# An antibody Fv against a putative pterin-4-alpha-carbinolamine dehydratase

Our target is a putative bacterial pterin-4-alpha-carbinolamine dehydratase: MASRQVLDAATVSMALEGLPGWKADGNATISKHFEFDSHITAMGFVVKVAMAAEVMDHHPDLRIVYNKVDITLSTHDAGGVTALDMELAGKIDSSA

Our starting binder is an antibody Fv: VH: QITLKESGPTLVKPTQTLTLTCTVSGFSLTDYSVHWIRQPPGKALEWLGVILYVDVKFYNAAFMSRLTITKDNSKNQVVLTMNNMDPVDTATYYCARSENSEWYLDYWGQGTLVTVSS VL: DIQMTQSPSSLSASVGDRVTITCKASQDIDDYLAWYQQKPGKAPKLLIYDASNRYTGVPDRFSGSGYGTDFTFTISSLQPEDIATYFCQQDFNGGPTFGQGTKLEIK

In silico complex, binder last:
């Protein structure tokens, strides 16, 4: 599905079954909290996430506090969650 | 050389669960997505669903209540499970791969005919 | 669902002929269209992706064009080995959907 369209909430919920720990706000965003042993480990993860995002030309909202990283995904141009957000979520999990 | 091969039962009784395995070679399931497609005799191809290289799944809405796709990256296997089979589900079932964000299917398995009858 | 309608449903032509098959989408799909060749008893083979790009190893006689809703697949000089059914497929959204196919025979 090379979709540039917003997924409905039921489709988002179904896709999240393959993405443990990701939470949806309807079909507006998906988000996940990550916690690491140290600030350095958290920053290493953030760099891996940034590289994956750059390759996709699709970038997350990141919040970093010490060893904690909160990631929120949406496709702003579409006005909600798309298949690109789901793909990036999977790449983010692989980076952890 | 890139290959995909479907395996599983060729005859299933109505109401039974179909399980098909797609075994891949020449590429990694961590790099490519695998789709399931079926072709009823004499009819058009019907897309069933996909499991992405990142383990996210999408299903055709017509089948999503009875369809599950799973994979094991280390075994190079993708598994289709379809519950409550009916004679109308008689078809040749294919697995095929795609790259990432574009879902044109560059390599296909040879297909396996599944007949659903008493 | 995005419906893909092919024409003609069947076609008979001579070796060396130029063959044209069309595919119409029920909505604008930009150039997210693929063409496949399927020989009897075999899986489809990808020939064209993104409306006009030949896949690796596909002979030059196969080509595609179009944008939006109307797409054309052409064989510039028909060869005996081109006997097959040809399908279009969209990958714009909602999961792939396929045309019903065009059966090509040699006179």
């Amino acid at each position: 599905m090379a979709s540039r369209q917003v997924l409905d909430a039921a489709t988002v919920s179904m896709a999240l079954e393959g993405l443990p720990g990701w939470k949806a706000d309807g079909n507006a965003t998906i988000s996940k909290h990550f916690e690491f042993d140290s600030h350095i480990t958290a920053m290493g993860f953030v760099v891996k996430v940034a590289m994956a995002a750059e390759v996709m030309d699709h970038h997350p909202d990141l919040r970093i506090v010490y060893n904690k990283v909160d990631i929120t995904l949406s496709t702003h141009d579409a006005g909600g969650v798309t298949a690109l957000d789901m793909e990036l979520a999977g790449k983010i999990d692989s980076s952890a | 050389q890139i290959t995909l091969k479907e395996s599983g039962p060729t005859l299933v009784k109505p109401t039974q669960t179909l399980t098909l395995t797609c075994t891949v070679s020449g590429f990694s399931l961590t790099d490519y997505s695998v789709h399931w497609i079926r072709q009823p005799p004499g009819k058009a191809l019907e897309w069933l669903g996909v499991i992405l290289y990142v383990d996210v799944k999408f299903y055709n809405a017509a089948f999503m209540s009875r369809l599950t796709i799973t994979k094991d990256n280390s075994k190079n296997q993708v598994v289709l499970t379809m519950n409550n089979m009916d004679p109308v589900d008689t078809a040749t079932y294919y697995c095929a791969r795609s790259e990432n964000s574009e879902w044109y299917l560059d390599y296909w398995g040879q297909g396996t005919l599944v007949t659903v009858s008493s | 669902d995005i419906q893909m309608t092919q024409s003609p449903s069947s076609l008979s032509a001579s070796v060396g002929d130029r063959v044209t098959i069309t595919c119409k989408a029920s909505q604008d799909i930009d150039d997210y269209l693929a063409w496949y060749q399927q020989k009897p008893g075999k899986a489809p083979k990808l020939l064209i992706y993104d409306a006009s790009n030949r896949y690796t190893g596909v002979p030059d006689r196969f080509s595609g064009s179009g944008y939006g809703t109307d797409f054309t697949f052409t064989i510039s000089s028909l060869q005996p080995e081109d006997i097959a059914t040809y399908f279009c497929q969209q990958d714009f959204n909602g999961g792939p959907t396929f045309g019903q196919g065009t059966k090509l025979e040699i006179k």

Binder residues carry H: for the heavy chain or L: for the light chain, and target residues have no prefix. Numbering runs sequentially along each chain. Every structure and every shift in binding here is computed, not measured.

The site includes the target's N-terminal loop, Met1 to Leu7, and two helical stretches, one bearing Thr11, Met14 and Ala15, the other Ala83, Met86, Glu87, Gly90 and Lys91. At the start, CDR-H2 lies across the helices, while CDR-H3 and the light chain meet the loop. Each mutant is built on the best design so far, the current lead.

## The N-terminal loop and the surface beside it

We begin with H:N100E + H:W103F + L:D91L, which is predicted to engage the target far less strongly than the starting design. Originally, H:Trp103 rests against Met1, while H:Asn100 grazes Glu87 and L:Asp91 grazes Ala2. The mutant cannot be placed reliably, so we have no new contacts to read. A carboxylate near Glu87 could be repelled, and a smaller ring could cover less of the loop, but we cannot separate these effects.

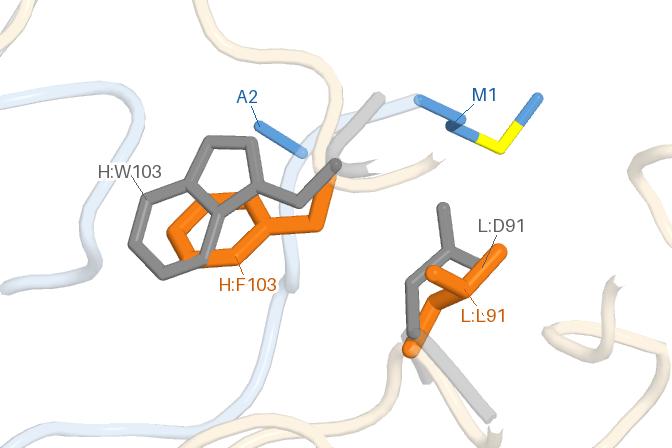
H:W103F and L:D91L near Met1 and Ala2, with old side chains gray, new ones orange and target residues blue. Only one of the repeated predictions is pictured each time, with dashes for its possible hydrogen bonds; the text follows the consensus of the predictions, so the two can differ.

Now take L:G94V. The predicted call is greatly enhanced binding. Glycine at this CDR-L3 position has no lasting contact with the target, whereas valine reaches Leu7. Burying two hydrophobic side chains against each other is the likely benefit. This becomes the current lead.

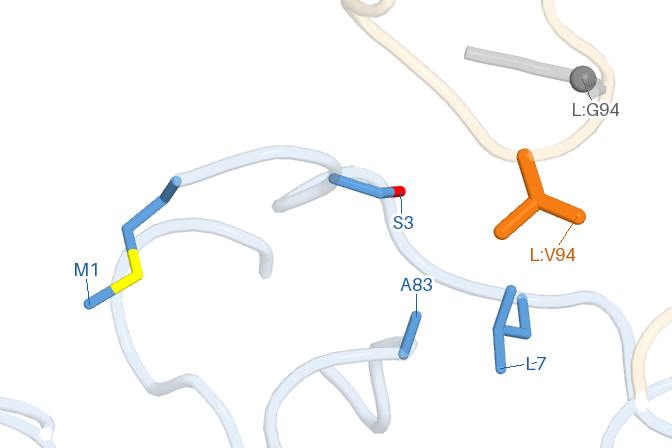
L:G94V with the target's Met1, Ser3, Leu7 and Ala83.

According to the prediction, H:V54I + H:E102T + H:W103L binds far worse than the current lead. In the lead, H:Val54 sits against Glu87, Gly90 and Lys91, H:Glu102 hydrogen-bonds to the Met1 backbone, and H:Trp103 covers Ala2. The mutant has no dependable bound arrangement. Shortening both CDR-H3 side chains may release the N-terminus, though no single change can take the blame.

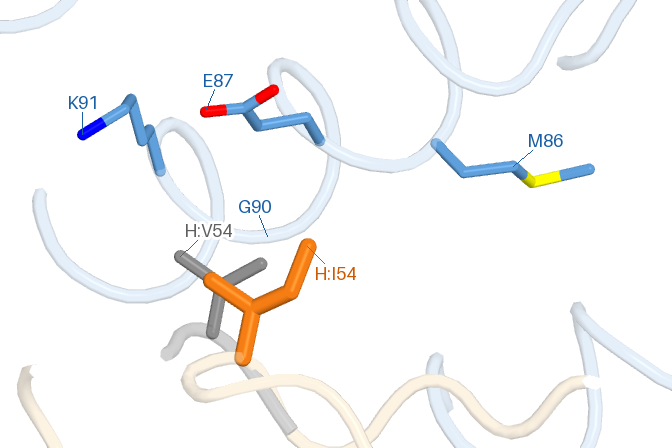
H:V54I beside Met86, Glu87, Gly90 and Lys91.

Introduced into the lead, H:F58T is a large setback for predicted binding. The phenylalanine in CDR-H2 spans a mostly nonpolar patch made of Leu7, Thr11, Ala15, Ala83 and Met86. With threonine, the model finds no convincing fit. Presumably this small, polar side chain cannot bridge the patch as the ring does.

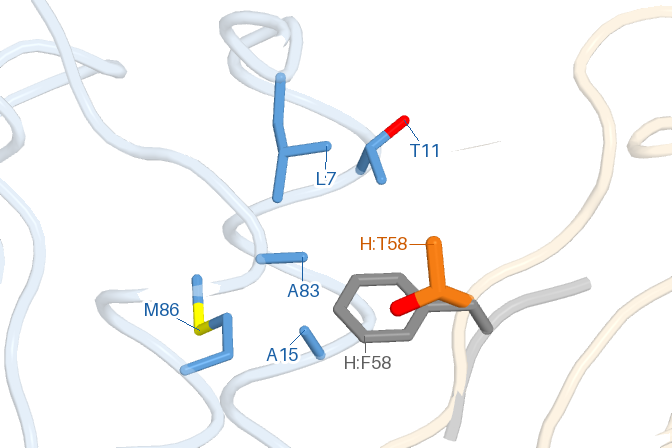
H:F58T among Leu7, Thr11, Ala15, Ala83 and Met86.

The L:D91L mutant is expected to engage the target about as strongly as the lead. Aspartate only brushes Ala2, and leucine only brushes Met1 and Ala2, which may explain why charge matters little here. A hydrogen bond appears between the H:Ser101 backbone and Glu87, without a clear net benefit. We keep aspartate.

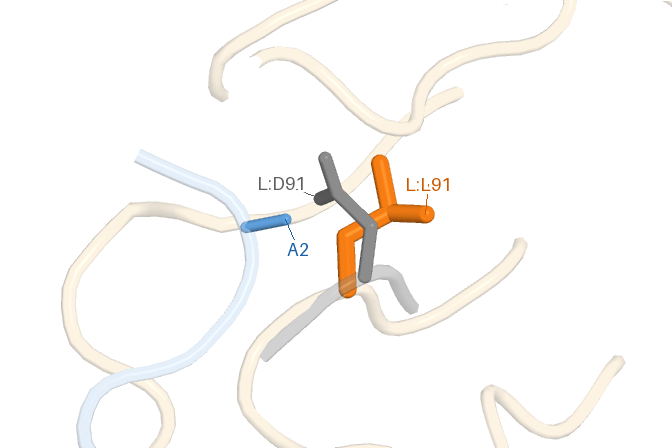
L:D91L next to Ala2.

## Around Glu87 and the edges of the site

Consider H:L52N. Here the prediction is reduced binding. Leucine in CDR-H2 leans on Glu87, while asparagine hardly reaches it, and neighbouring H:Tyr53 loses its packing against Lys91. Even beside a charged residue, a nonpolar side chain can apparently be useful for its shape.

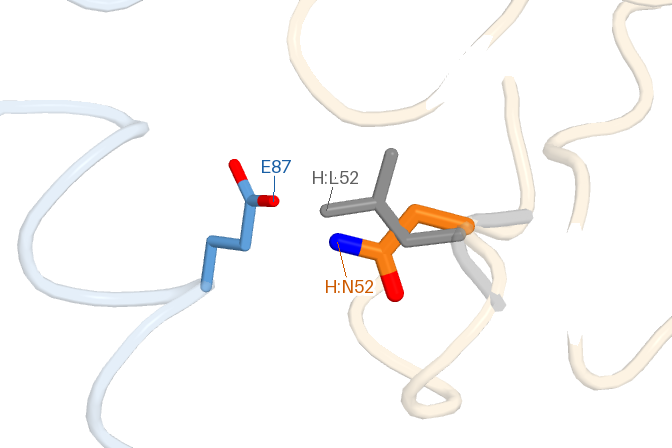
H:L52N next to Glu87.

In the model, H:S101A binds worse than the lead. This CDR-H3 serine hydrogen-bonds to Glu87, and its backbone pairs with that of Ala2. Alanine shows neither bond and rests against Met1 instead. Losing the hydroxyl, a good partner for a carboxylate, is the probable cost, so serine stays.

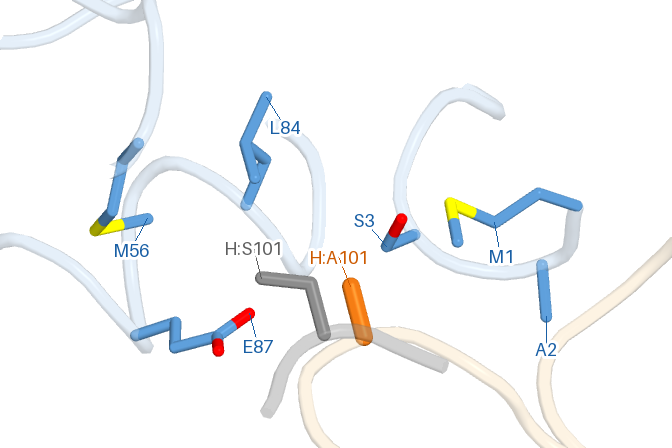
H:S101A with Met1, Ala2, Ser3, Met56, Leu84 and Glu87.

Introduced together, H:N100Q + L:N93D + L:G95N improve predicted binding. Where H:Asn100 skims Glu87, the longer glutamine hydrogen-bonds to Lys91. L:Asp93 lies against Gln5 just as asparagine does, and L:Asn95, like glycine, makes no consistent contact. Elsewhere, the backbones of H:Ser101 and L:Phe92 gain hydrogen bonds to Glu87 and Ser3, respectively. This richer polar network may explain the gain, but we cannot credit any one change. All three enter the current lead.

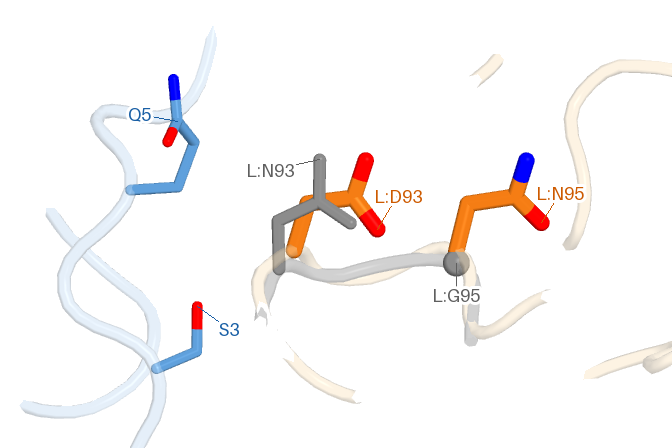
L:N93D and L:G95N near Ser3 and Gln5.

The H:D55G mutant is computed to engage the target more strongly than that lead. Both residues merely graze Gly18, and the bond from H:Gln100 to Lys91 actually disappears, so the contacts do not explain the result. Perhaps glycine lets the CDR-H2 turn relax. We carry it forward.

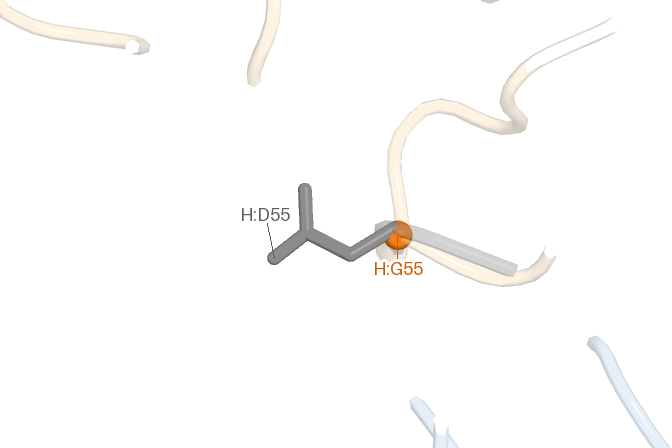
H:D55G, with no target residue close enough to be drawn.

## The heavy-chain loops across the helices and N-terminus

Look next at H:Y53V. The predicted call is sharply reduced binding. Tyrosine hydrogen-bonds to Glu87 and lies against both Glu87 and Lys91, while valine scarcely reaches either. H:Ser101 also loses its bonds to Glu87. H:Leu52, H:Val54 and H:Gln100 close in on that glutamate, but their packing seems a poor substitute.

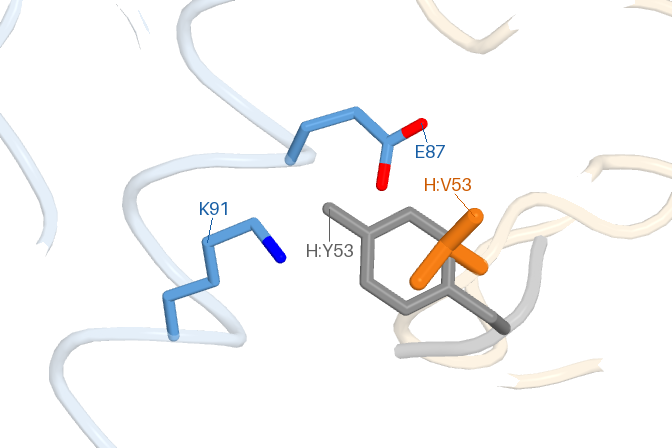
H:Y53V facing Glu87 and Lys91.

According to the prediction, H:V54I alone binds much as the lead does. Valine now sits against Gly90, and isoleucine adds contact with Glu87, while H:Gln100 regains its bond to Lys91. There appears to be room for the extra carbon but little reward, so valine stays. This hints that the earlier loss with H:V54I + H:E102T + H:W103L comes from CDR-H3, although the lead has since changed.

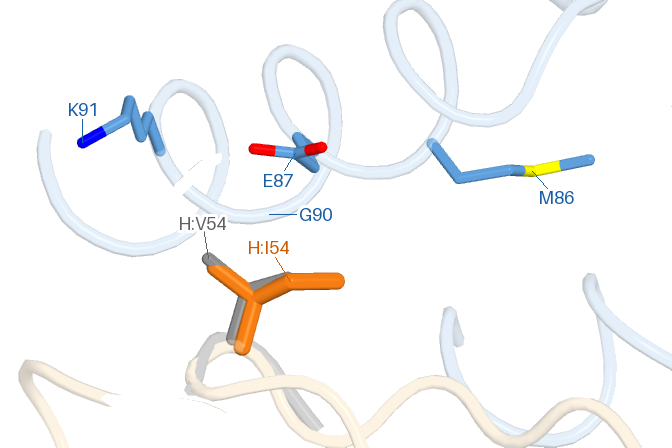
H:V54I with Met86, Glu87, Gly90 and Lys91.

Placed in this binder, H:W103P is a major setback for modelled binding. Tryptophan covers Ala2, whereas proline makes only glancing contact with Met1. The effect spreads: H:Tyr53 leaves Lys91, L:Tyr32 leaves Met1, and the H:Ser101 backbone loses its bond to Glu87. Proline both removes a broad ring and constrains the backbone, so it may reshape CDR-H3.

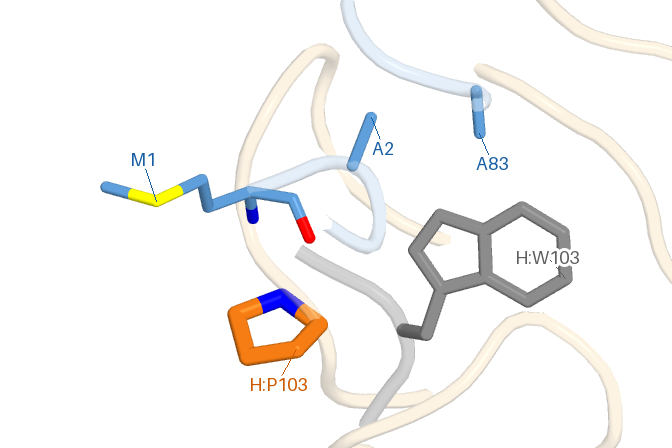
H:W103P near Met1, Ala2 and Ala83.

The H:Y53N mutant is predicted to engage the target far less strongly than the lead. Asparagine keeps a hydrogen bond to Glu87 but lacks tyrosine's packing against Glu87 and Lys91. Again H:Ser101 loses its bonds to Glu87, as H:Val54 and H:Gln100 settle against it. Taken with the valine mutant, this suggests that a hydrogen bond alone is not enough, and that the ring helps organize its neighbours.

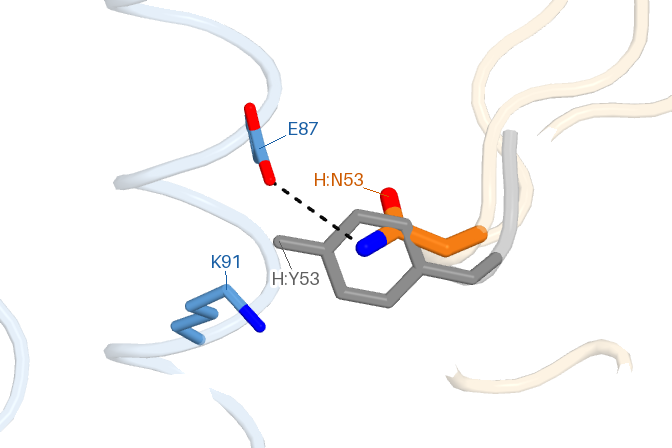
H:Y53N facing Glu87 and Lys91.

What about H:Q100Y? The prediction is weaker binding. Glutamine lightly touches Glu87 and Lys91, tyrosine skims only Glu87, and the H:Ser101 backbone bond to Glu87 is lost. The bulky ring may nudge the loop without earning useful contact of its own.

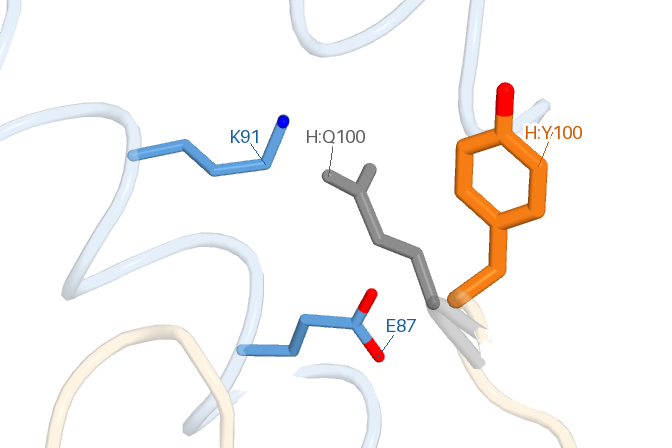
H:Q100Y beside Glu87 and Lys91.

By the model's estimate, H:V54N + H:V56A + L:V94M binds far worse than the lead. In the lead, H:Val54 meets Gly90, H:Val56 nestles among Ala15, Leu19 and Met86, and L:Val94 meets Leu7. The mutant gives no trustworthy complex. Added polarity, lost bulk and a longer side chain could each disturb these fits, and we cannot tell which dominates.

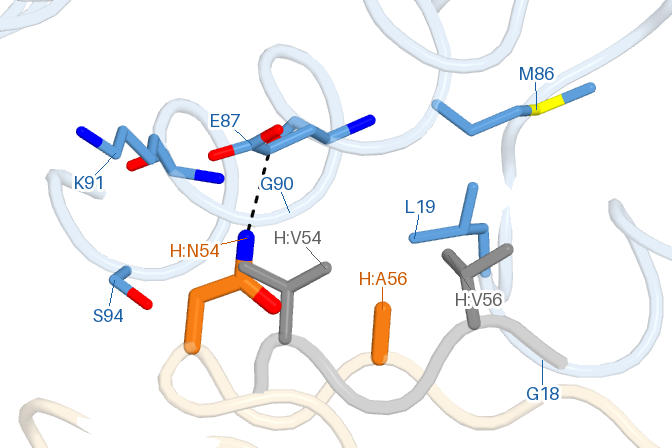
H:V54N and H:V56A with Gly18, Leu19, Met86, Glu87, Gly90 and Lys91.

## The interface as a whole

The best design carries H:D55G + H:N100Q + L:N93D + L:G94V + L:G95N. It is predicted to bind far better than the start, and its interface is modelled with confidence.

Here is its sequence: VH: QITLKESGPTLVKPTQTLTLTCTVSGFSLTDYSVHWIRQPPGKALEWLGVILYVGVKFYNAAFMSRLTITKDNSKNQVVLTMNNMDPVDTATYYCARSEQSEWYLDYWGQGTLVTVSS VL: DIQMTQSPSSLSASVGDRVTITCKASQDIDDYLAWYQQKPGKAPKLLIYDASNRYTGVPDRFSGSGYGTDFTFTISSLQPEDIATYFCQQDFDVNPTFGQGTKLEIK

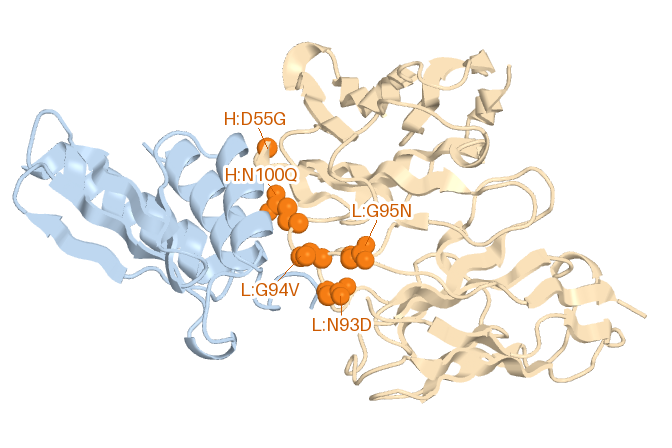
The final complex, with the target pale blue, the binder pale orange and side chains that differ from the start as orange spheres.

So what does this target want? On its nonpolar surface, the predictions favor an aromatic ring at H:Phe58 and a compact hydrophobic side chain at L:Val94, both meeting Leu7. H:Val56 packs nearby, though it is never tested alone. Around Glu87 and Lys91, they favor the ring and hydroxyl of H:Tyr53, the small hydrogen-bond donor H:Ser101 and the nonpolar support of H:Leu52. At the N-terminus, they favor the broad ring of H:Trp103 over Ala2, which also bonds to the CDR-L3 backbone.

At the margins, the predictions prefer H:Gly55 to aspartate and H:Gln100 to tyrosine, and they tolerate H:Ile54 or L:Leu91. What they advise against is trading the central aromatic rings for small side chains, replacing H:Trp103 with proline, or stripping Glu87 of its hydrogen-bond partners.